Interviewer: The target's chain ends in a proline, a stiff residue on a short loop beside a patch of helix. What are we looking at?

Designer: The target is UPF0102 protein DCX00_09565 from Flavobacteriales, possibly one domain of it. The binder is a nanobody, and both chains are numbered sequentially from their first residue. Both the structures and the changes in binding are a computational model's predictions; none has been observed in an experiment.

Interviewer: Here are the starting sequences.

Target: MRTTKRGLWGEGLAAKYLQSSGYTIVERNWRWRKLEIDLIARLHDEWVFIEVKTRKKGYLASALEAVDLHKQQRIIEASHHFIRRLSKPPMSIRFDIVCVEFDAVGSRIQHIPDAFISLP

Starting nanobody: EVQLVESGGGLVQAGGSLRLFCAASGFTVSDYGMAWLRQAPGKRREWVALIYPDGDIYYADSVKDRFTISRDNAKNTVSLQMNSLKPEDTAIYFCARKYKYVIDLWGQGTQVTVSS

Computed backbone of the complex, before any changes:
């Protein structure tokens, strides 16, 4: 669950970035029971499930270390429940990370498509 | 400590065959779902074949009837027999260990190049 003003602000920036990049934002903070997904988007026929990470500039963690395996499992499980609500099976699904770095001057977005993979 | 090491990649002509091997250390391959995935230049990484502890096997449609995944429990290896290779099979092939829905261990990958 998002518990900080910084996290909500970062998700807003990520959503704007994705929209400017041609994505359609379908859901924000989508939930099913205790599972949640920060952003759900479309790009052409592809459904994209996005985890947003917001952090202060100068922290040297790579975006790849940002989502542990338990979190990946929960996001993938949540996506399955979302997909079952669709009238038509998706042709393609993808899991992305969007990292929002900020400082006193501004912010920067790092978008990592296909950050983790679901297996049948 | 815990790792996967792929081997057997190389250059092969279209219509040819190649066998990839994945050696596991630090765990028993028959205790996990084991997968082969591939990534072609400029493409997303996609799963190719999967074998479960109970012996159930799954293939992506693009490789069904051409590729065969197998497991050698005595050698603690997983292999991928690739027949009737096509240029579109050109990719880096990865061995991976599955736990629940996710991959929790990746090999370094081995290059397969299929020429016309």
């Amino acid at each position: 669950m998002r518990t900080t003003k910084r996290g909500l602000w970062g998700e807003g920036l990520a959503a704007k970035y994705l929209q400017s990049s041609g994505y359609t934002i379908v859901e924000r903070n989508w939930r099913w029971r205790k599972l949640e997904i920060d952003l759900i988007a479309r790009l052409h026929d592809e459904w994209v499930f996005i985890e947003v990470k917001t952090r202060k500039k100068g922290y040297l963690a790579s975006a790849l270390e940002a989502v542990d395996l338990h979190k990946q499992q929960r996001i993938i499980e949540a996506s399955h429940h979302f997909i079952r609500r669709l009238s038509k099976p998706p042709m393609s699904i993808r899991f992305d990370i969007v990292c929002v770095e900020f400082d006193a001057v501004g912010s920067r977005i790092q978008h990592i498509p296909d950050a983790f993979i679901s297996l049948p | 400590e815990v790792q996967l090491v792929e081997s057997g990649g190389g250059l092969v002509q279209a219509g040819g065959s190649l066998r990839l091997f994945c050696a596991a250390s630090g765990f028993t391959v028959s205790d996990y779902g084991m997968a082969w995935l591939r990534q072609a230049p400029g493409k997303r990484r996609e799963w190719v074949a999967l074998i479960y502890p109970d012996g159930d096997i799954y293939y992506a449609d693009s490789v069904k009837d051409r590729f065969t995944i197998s497991r050698d429990n005595a050698k603690n290896t997983v292999s991928l027999q690739m027949n009737s290779l096509k240029p579109e099979d050109t990719a880096i092939y990865f061995c991976a260990r599955k736990y629940k829905y996710v991959i929790d261990l990746w090999g370094q990958g081995t290059q397969v190049t299929v020429s016309s």

Interviewer: The first mutant is Leu50Trp + Val102Leu, one swap in CDR2 and one in CDR3. How does it fare?

Designer: It is a poorer predicted binder than the starting design, which stays the incumbent. The contacts can't say why: the model settles on no reliable placement for either version, so there is no trustworthy interface to compare.

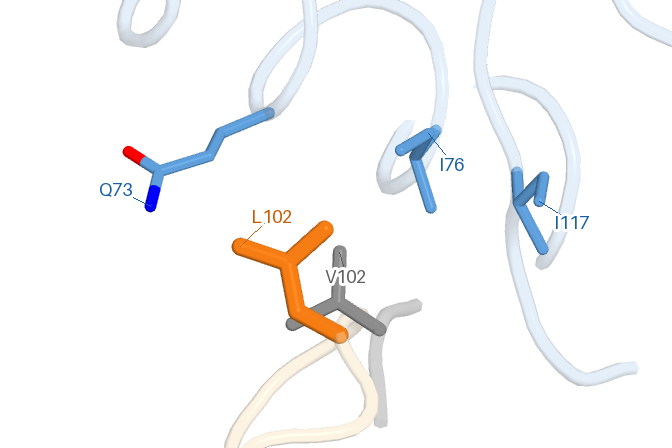
Val102Leu near target residues Gln73, Ile76 and Ile117, with the old binder laid onto the new pose; the old side chain is gray, the new one orange and the target's residues blue. Throughout, dashed lines are the polar contacts of just the one model drawn; the discussion ignores those that don't recur across predictions.

Interviewer: Next is Ile103Val, also in CDR3, which trims one carbon from a greasy side chain.

Designer: Predicted affinity is higher, and this mutant becomes the incumbent. The model now finds a dependable placement, with the binder's Val103 resting against the target's Leu119. Both side chains are hydrophobic, so the likeliest reason is size: the smaller valine may simply fit better.

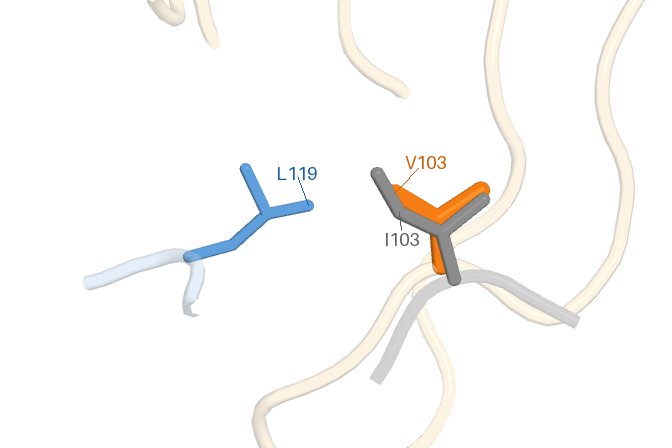
Ile103Val beside the target's Leu119.

Interviewer: Then Tyr99Asp, nearby in CDR3. That exchanges an aromatic ring for a short, negatively charged side chain.

Designer: It is predicted to bind worse, so the incumbent keeps Tyr99. There, the tyrosine only grazes the target's Gln73; with Asp99, the reliable placement disappears. Losing the ring or adding the charge could each be responsible, and one swap can't tell them apart.

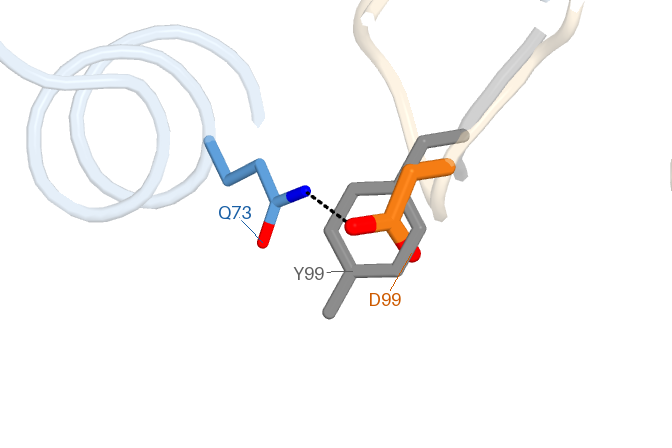
Tyr99Asp near the target's Gln73.

Interviewer: Ala35Gln puts a longer, polar side chain at the end of CDR1. What happens?

Designer: This mutant falls far behind in the prediction, and Ala35 stays. In the incumbent, that alanine makes only slight contact with the target's Leu119. Glutamine leaves no dependable placement, perhaps because it is too big or too polar for the spot.

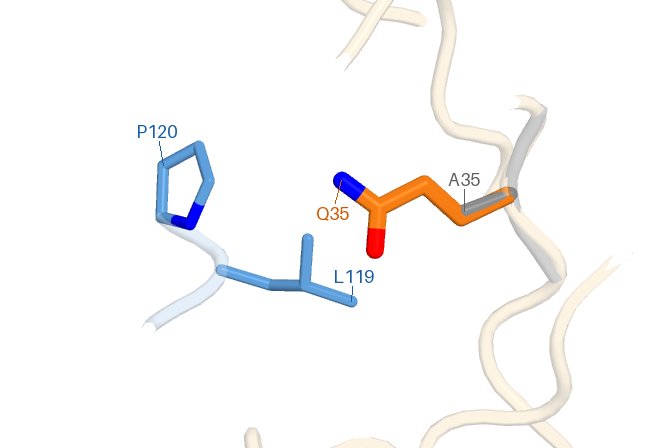
Ala35Gln near target residues Leu119 and Pro120, with the variant laid onto the earlier design's pose.

Interviewer: And Leu50Glu, back in CDR2?

Designer: Much lower predicted affinity; the incumbent is unchanged. Its Leu50 lies against the target's Pro120, while Glu50 has no reliable contacts at all. A charged side chain is probably a bad exchange for a greasy one against proline.

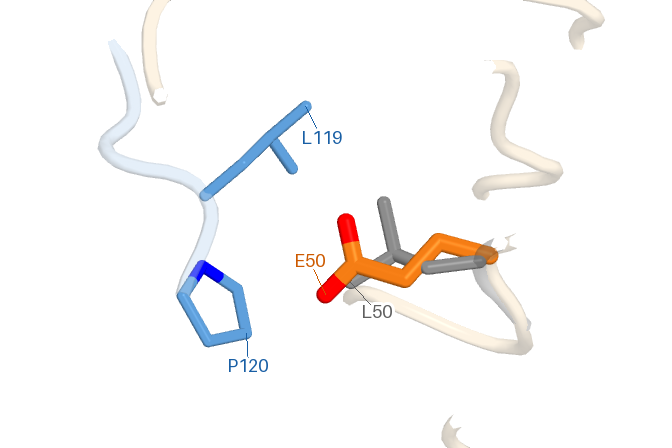
Leu50Glu near target residues Leu119 and Pro120, with the variant laid onto the earlier design's pose.

Interviewer: Ala35Met returns to the CDR1 position, this time with a long side chain that is hydrophobic.

Designer: It, too, is a far poorer predicted binder, so Ala35 remains. The light touch on Leu119 is again replaced by no trustworthy placement. Since methionine is greasy and glutamine is polar, their shared bulk looks like the simpler explanation.

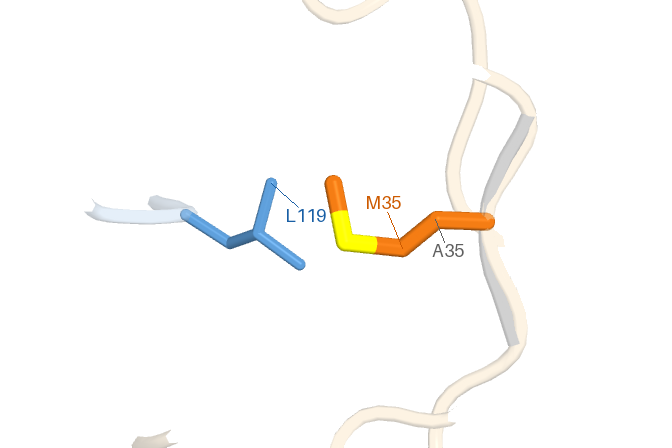
Ala35Met near the target's Leu119, with the variant laid onto the earlier design's pose.

Interviewer: Now a pair: Tyr52Trp + Val103Trp, placing a large aromatic in CDR2 and another in CDR3.

Designer: The pair is predicted to bind far worse, and the incumbent stands. It has Tyr52's side chain hydrogen-bonded to the backbone of the target's Pro120, and Val103 against Leu119. Neither contact can be relied on in the mutant. Tryptophan's size at 103 is a plausible culprit, but the swaps arrive together, so neither can be blamed outright.

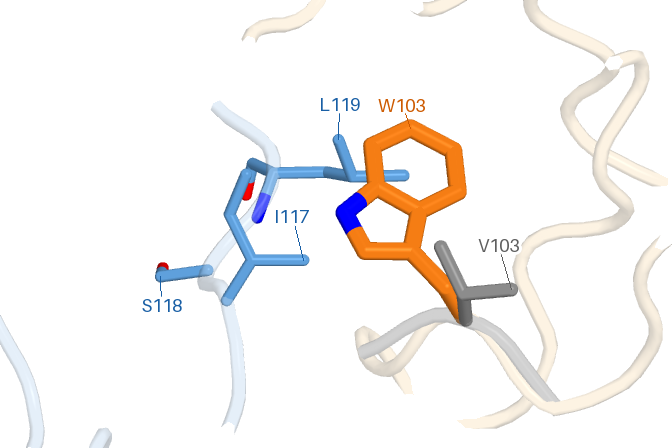
Val103Trp near target residues Ile117, Ser118 and Leu119, with the variant laid onto the earlier design's pose.

Interviewer: Asp104Glu keeps the negative charge in CDR3 and adds one carbon. Does that matter?

Designer: It comes out ahead in the prediction and becomes the incumbent. Asp104 merely brushes the target's Leu69, whereas Glu104 lies firmly against it, probably helped by its extra length. Elsewhere, the binder's Arg45 gains a hydrogen bond to the backbone of the target's Asp114, and Val102 now packs against Gln73.

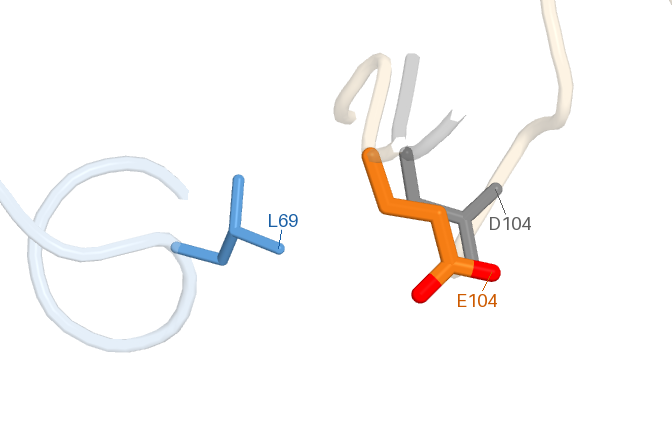
Asp104Glu beside the target's Leu69.

Interviewer: Tyr101Arg, in the middle of CDR3, trades a ring for a long, positively charged chain.

Designer: Predicted affinity is about the same, so the incumbent keeps Tyr101. That tyrosine packs against Gln73, Ile76, Glu77 and His80 on the target's helix. Arg101 keeps Ile76 and His80, adds Leu119, and gives up the packing on Gln73 and Glu77. The residue's backbone hydrogen bonds, one to Gln73 and one to the backbone of Leu119, survive. That may be why so different a side chain changes so little.

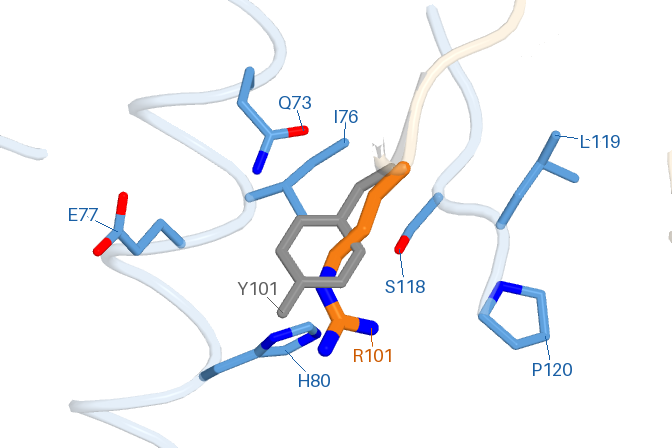
Tyr101Arg among target residues Gln73, Ile76, Glu77, His80, Ser118, Leu119 and Pro120.

Interviewer: Ala35Gly goes smaller at the CDR1 position instead of larger.

Designer: It is a poorer predicted binder, though not as drastically as the glutamine and methionine versions; Ala35 stays in the incumbent. Glycine has no lasting contact with the target, and the binder's Trp106 lets go of Ile117. Arg45 gains a hydrogen bond to the backbone of Ala115, evidently without making up the difference. Alanine's single methyl group may be close to the right size here.

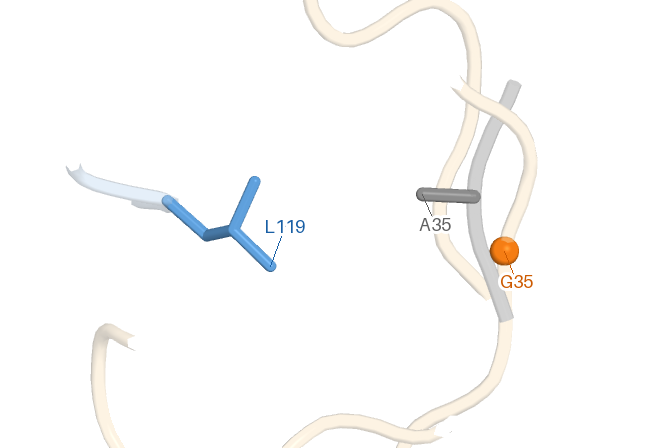
Ala35Gly near the target's Leu119.

Interviewer: Another pair, Leu50Val + Tyr101Met: a shorter greasy residue in CDR2 and a flexible one in CDR3.

Designer: This mutant is a better predicted binder, and both swaps carry forward in the new incumbent. Oddly, the swapped positions keep their contacts: Val50 still rests on Pro120, and Met101 retains the helix packing and both backbone hydrogen bonds. What changes is Tyr99, which now packs against Leu69 and hydrogen-bonds to His70. Those gains may help, but nothing shows which swap deserves the credit.

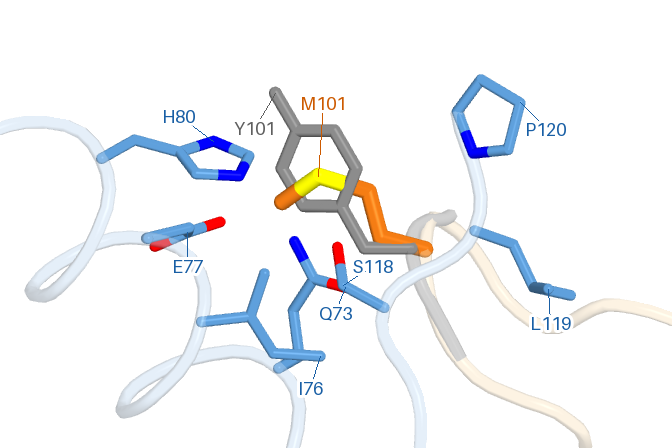
Tyr101Met among target residues Gln73, Ile76, Glu77, His80, Ser118, Leu119 and Pro120.

Interviewer: Tyr52Phe + Val103Leu removes a hydroxyl in CDR2 and adds a carbon in CDR3. The outcome?

Designer: Predicted affinity is far lower, and the incumbent holds. Phenylalanine cannot make Tyr52's side-chain hydrogen bond to the Pro120 backbone, and Val103's packing on Leu119 is lost along with any reliable placement. Leucine is another residue larger than valine at 103, which makes size a suspect again, but the pair doesn't isolate it.

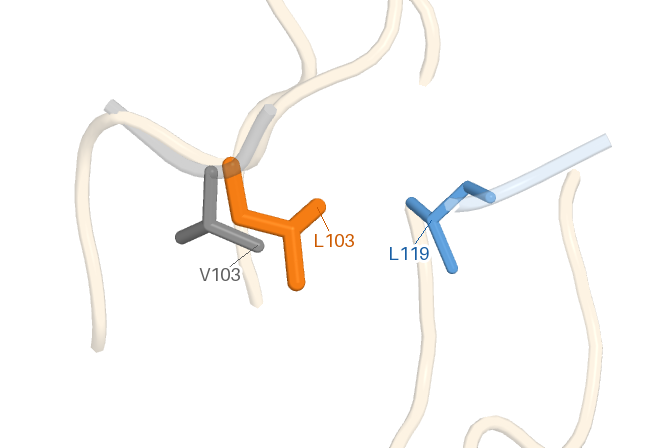
Val103Leu beside the target's Leu119.

Interviewer: Lys98Phe + Tyr99Ala changes two neighbors in CDR3, making one aromatic and the other tiny.

Designer: It is predicted to bind worse, so both original residues stay. Lys98 packs on Leu119 and its side chain hydrogen-bonds to the backbone of Pro120; Phe98 keeps only the packing. Ala99 loses Tyr99's contacts with Leu69 and His70, presumably because it is too small to replace the ring. Met101 also drops its packing and backbone hydrogen bond to Gln73, picking up Leu119 instead, while Leu37 loses Leu119. The two swaps' shares remain unknown.

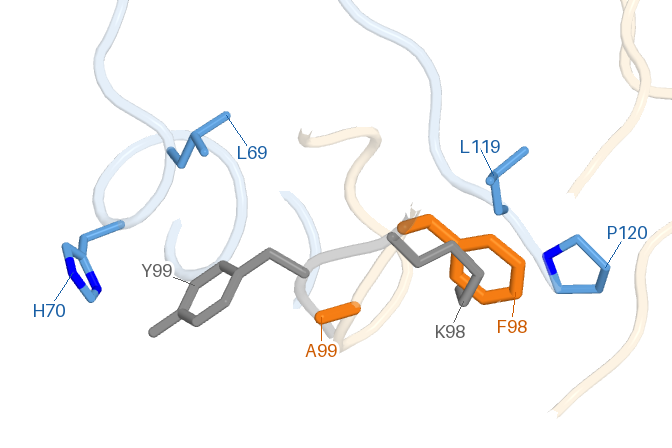
Lys98Phe and Tyr99Ala near target residues Leu69, His70, Leu119 and Pro120.

Interviewer: Lys98Glu tests that lysine alone, reversing its charge.

Designer: It comes out behind in the prediction, and the incumbent keeps Lys98. Glu98 still packs on Leu119 but has no hydrogen bond to the Pro120 backbone. Leu37 loses Leu119, and Tyr99 loses Leu69 and its hydrogen bond to His70. Reversing the charge probably disfavors the lysine's role at the chain end.

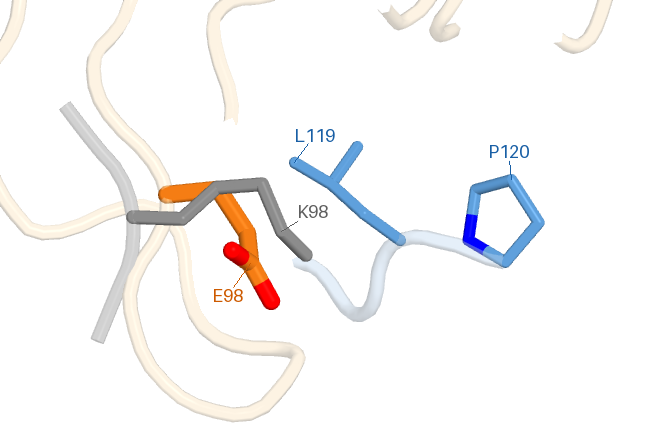
Lys98Glu near target residues Leu119 and Pro120.

Interviewer: Tyr52Leu + Glu104Asp revisits two positions, with a greasy residue in CDR2 and the shorter acid in CDR3.

Designer: There is no real change in predicted affinity, so the incumbent is kept. Leu52 makes no lasting contact, losing the hydrogen bond to Pro120, and Leu37 loses Leu119. Asp104, however, still packs on Leu69 here. The hydrogen bond from position 52 may be worth little, or the two swaps may offset each other.

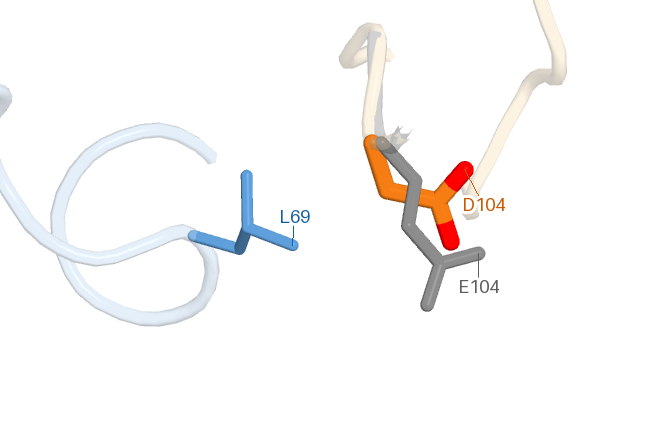
Glu104Asp beside the target's Leu69.

Interviewer: And Tyr58Thr + Tyr99Phe, which takes a ring out of CDR2 and a hydroxyl out of CDR3?

Designer: This is a better predicted binder and becomes the incumbent. Tyr58 only skims Pro120, and Thr58 has no steady contact, so little is lost there. Phe99 gives up the hydrogen bond to His70 but still packs on both Leu69 and His70. The ring may matter more than the hydroxyl, though the pair leaves the credit undivided.

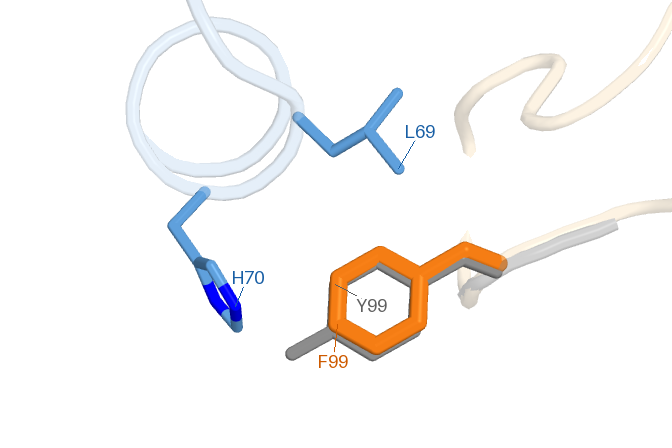
Tyr99Phe beside target residues Leu69 and His70.

Interviewer: Which design stands as the best overall?

Designer: That latest mutant, predicted to bind far better than the starting design. It carries Leu50Val, Tyr58Thr, Tyr99Phe, Tyr101Met, Ile103Val and Asp104Glu.

Best nanobody: EVQLVESGGGLVQAGGSLRLFCAASGFTVSDYGMAWLRQAPGKRREWVAVIYPDGDITYADSVKDRFTISRDNAKNTVSLQMNSLKPEDTAIYFCARKFKMVVELWGQGTQVTVSS

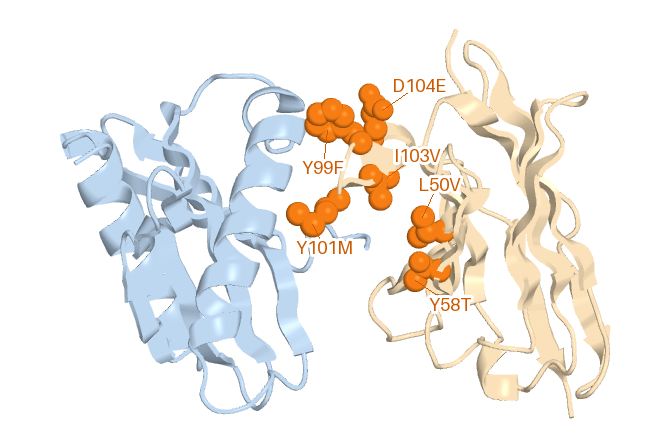
The whole complex, with the target in pale blue, the binder in pale orange and the side chains that differ from the start as orange spheres.

Interviewer: So what does this target want from a binder?

Designer: The predictions favor a greasy surface for the chain end, residues 117 to 120, and a CDR3 that lies along the helix from Leu69 to His80. Val103, against Leu119, is best kept small: isoleucine does worse, and the pairs containing tryptophan or leucine do far worse. Ala35 should stay alanine, since glycine costs something and larger residues cost much more. Position 50 suits a greasy side chain against Pro120, with valine favored only as part of a pair; glutamate is to be avoided.

Position 98 favors lysine, which joins packing on Leu119 to a hydrogen bond with the Pro120 backbone. Position 99 favors an aromatic ring over Leu69 and His70, and aspartate is a poor choice. Position 101 is more forgiving, perhaps because its backbone does much of the work. Glutamate at 104 helps when tested alone, but aspartate can also reach Leu69, so that preference is softer. The hydrogen bond from Tyr52 looks useful but not clearly essential.

The framework contributes too. Arg44 forms a salt bridge with the target's Glu46 and hydrogen bonds to Ser92 and the backbone of Ile93, while Leu37, Trp47 and Trp106 cover the greasy chain end. No mutant tests those four, so keeping them is a sensible inference from the modelled contacts, not a demonstrated need.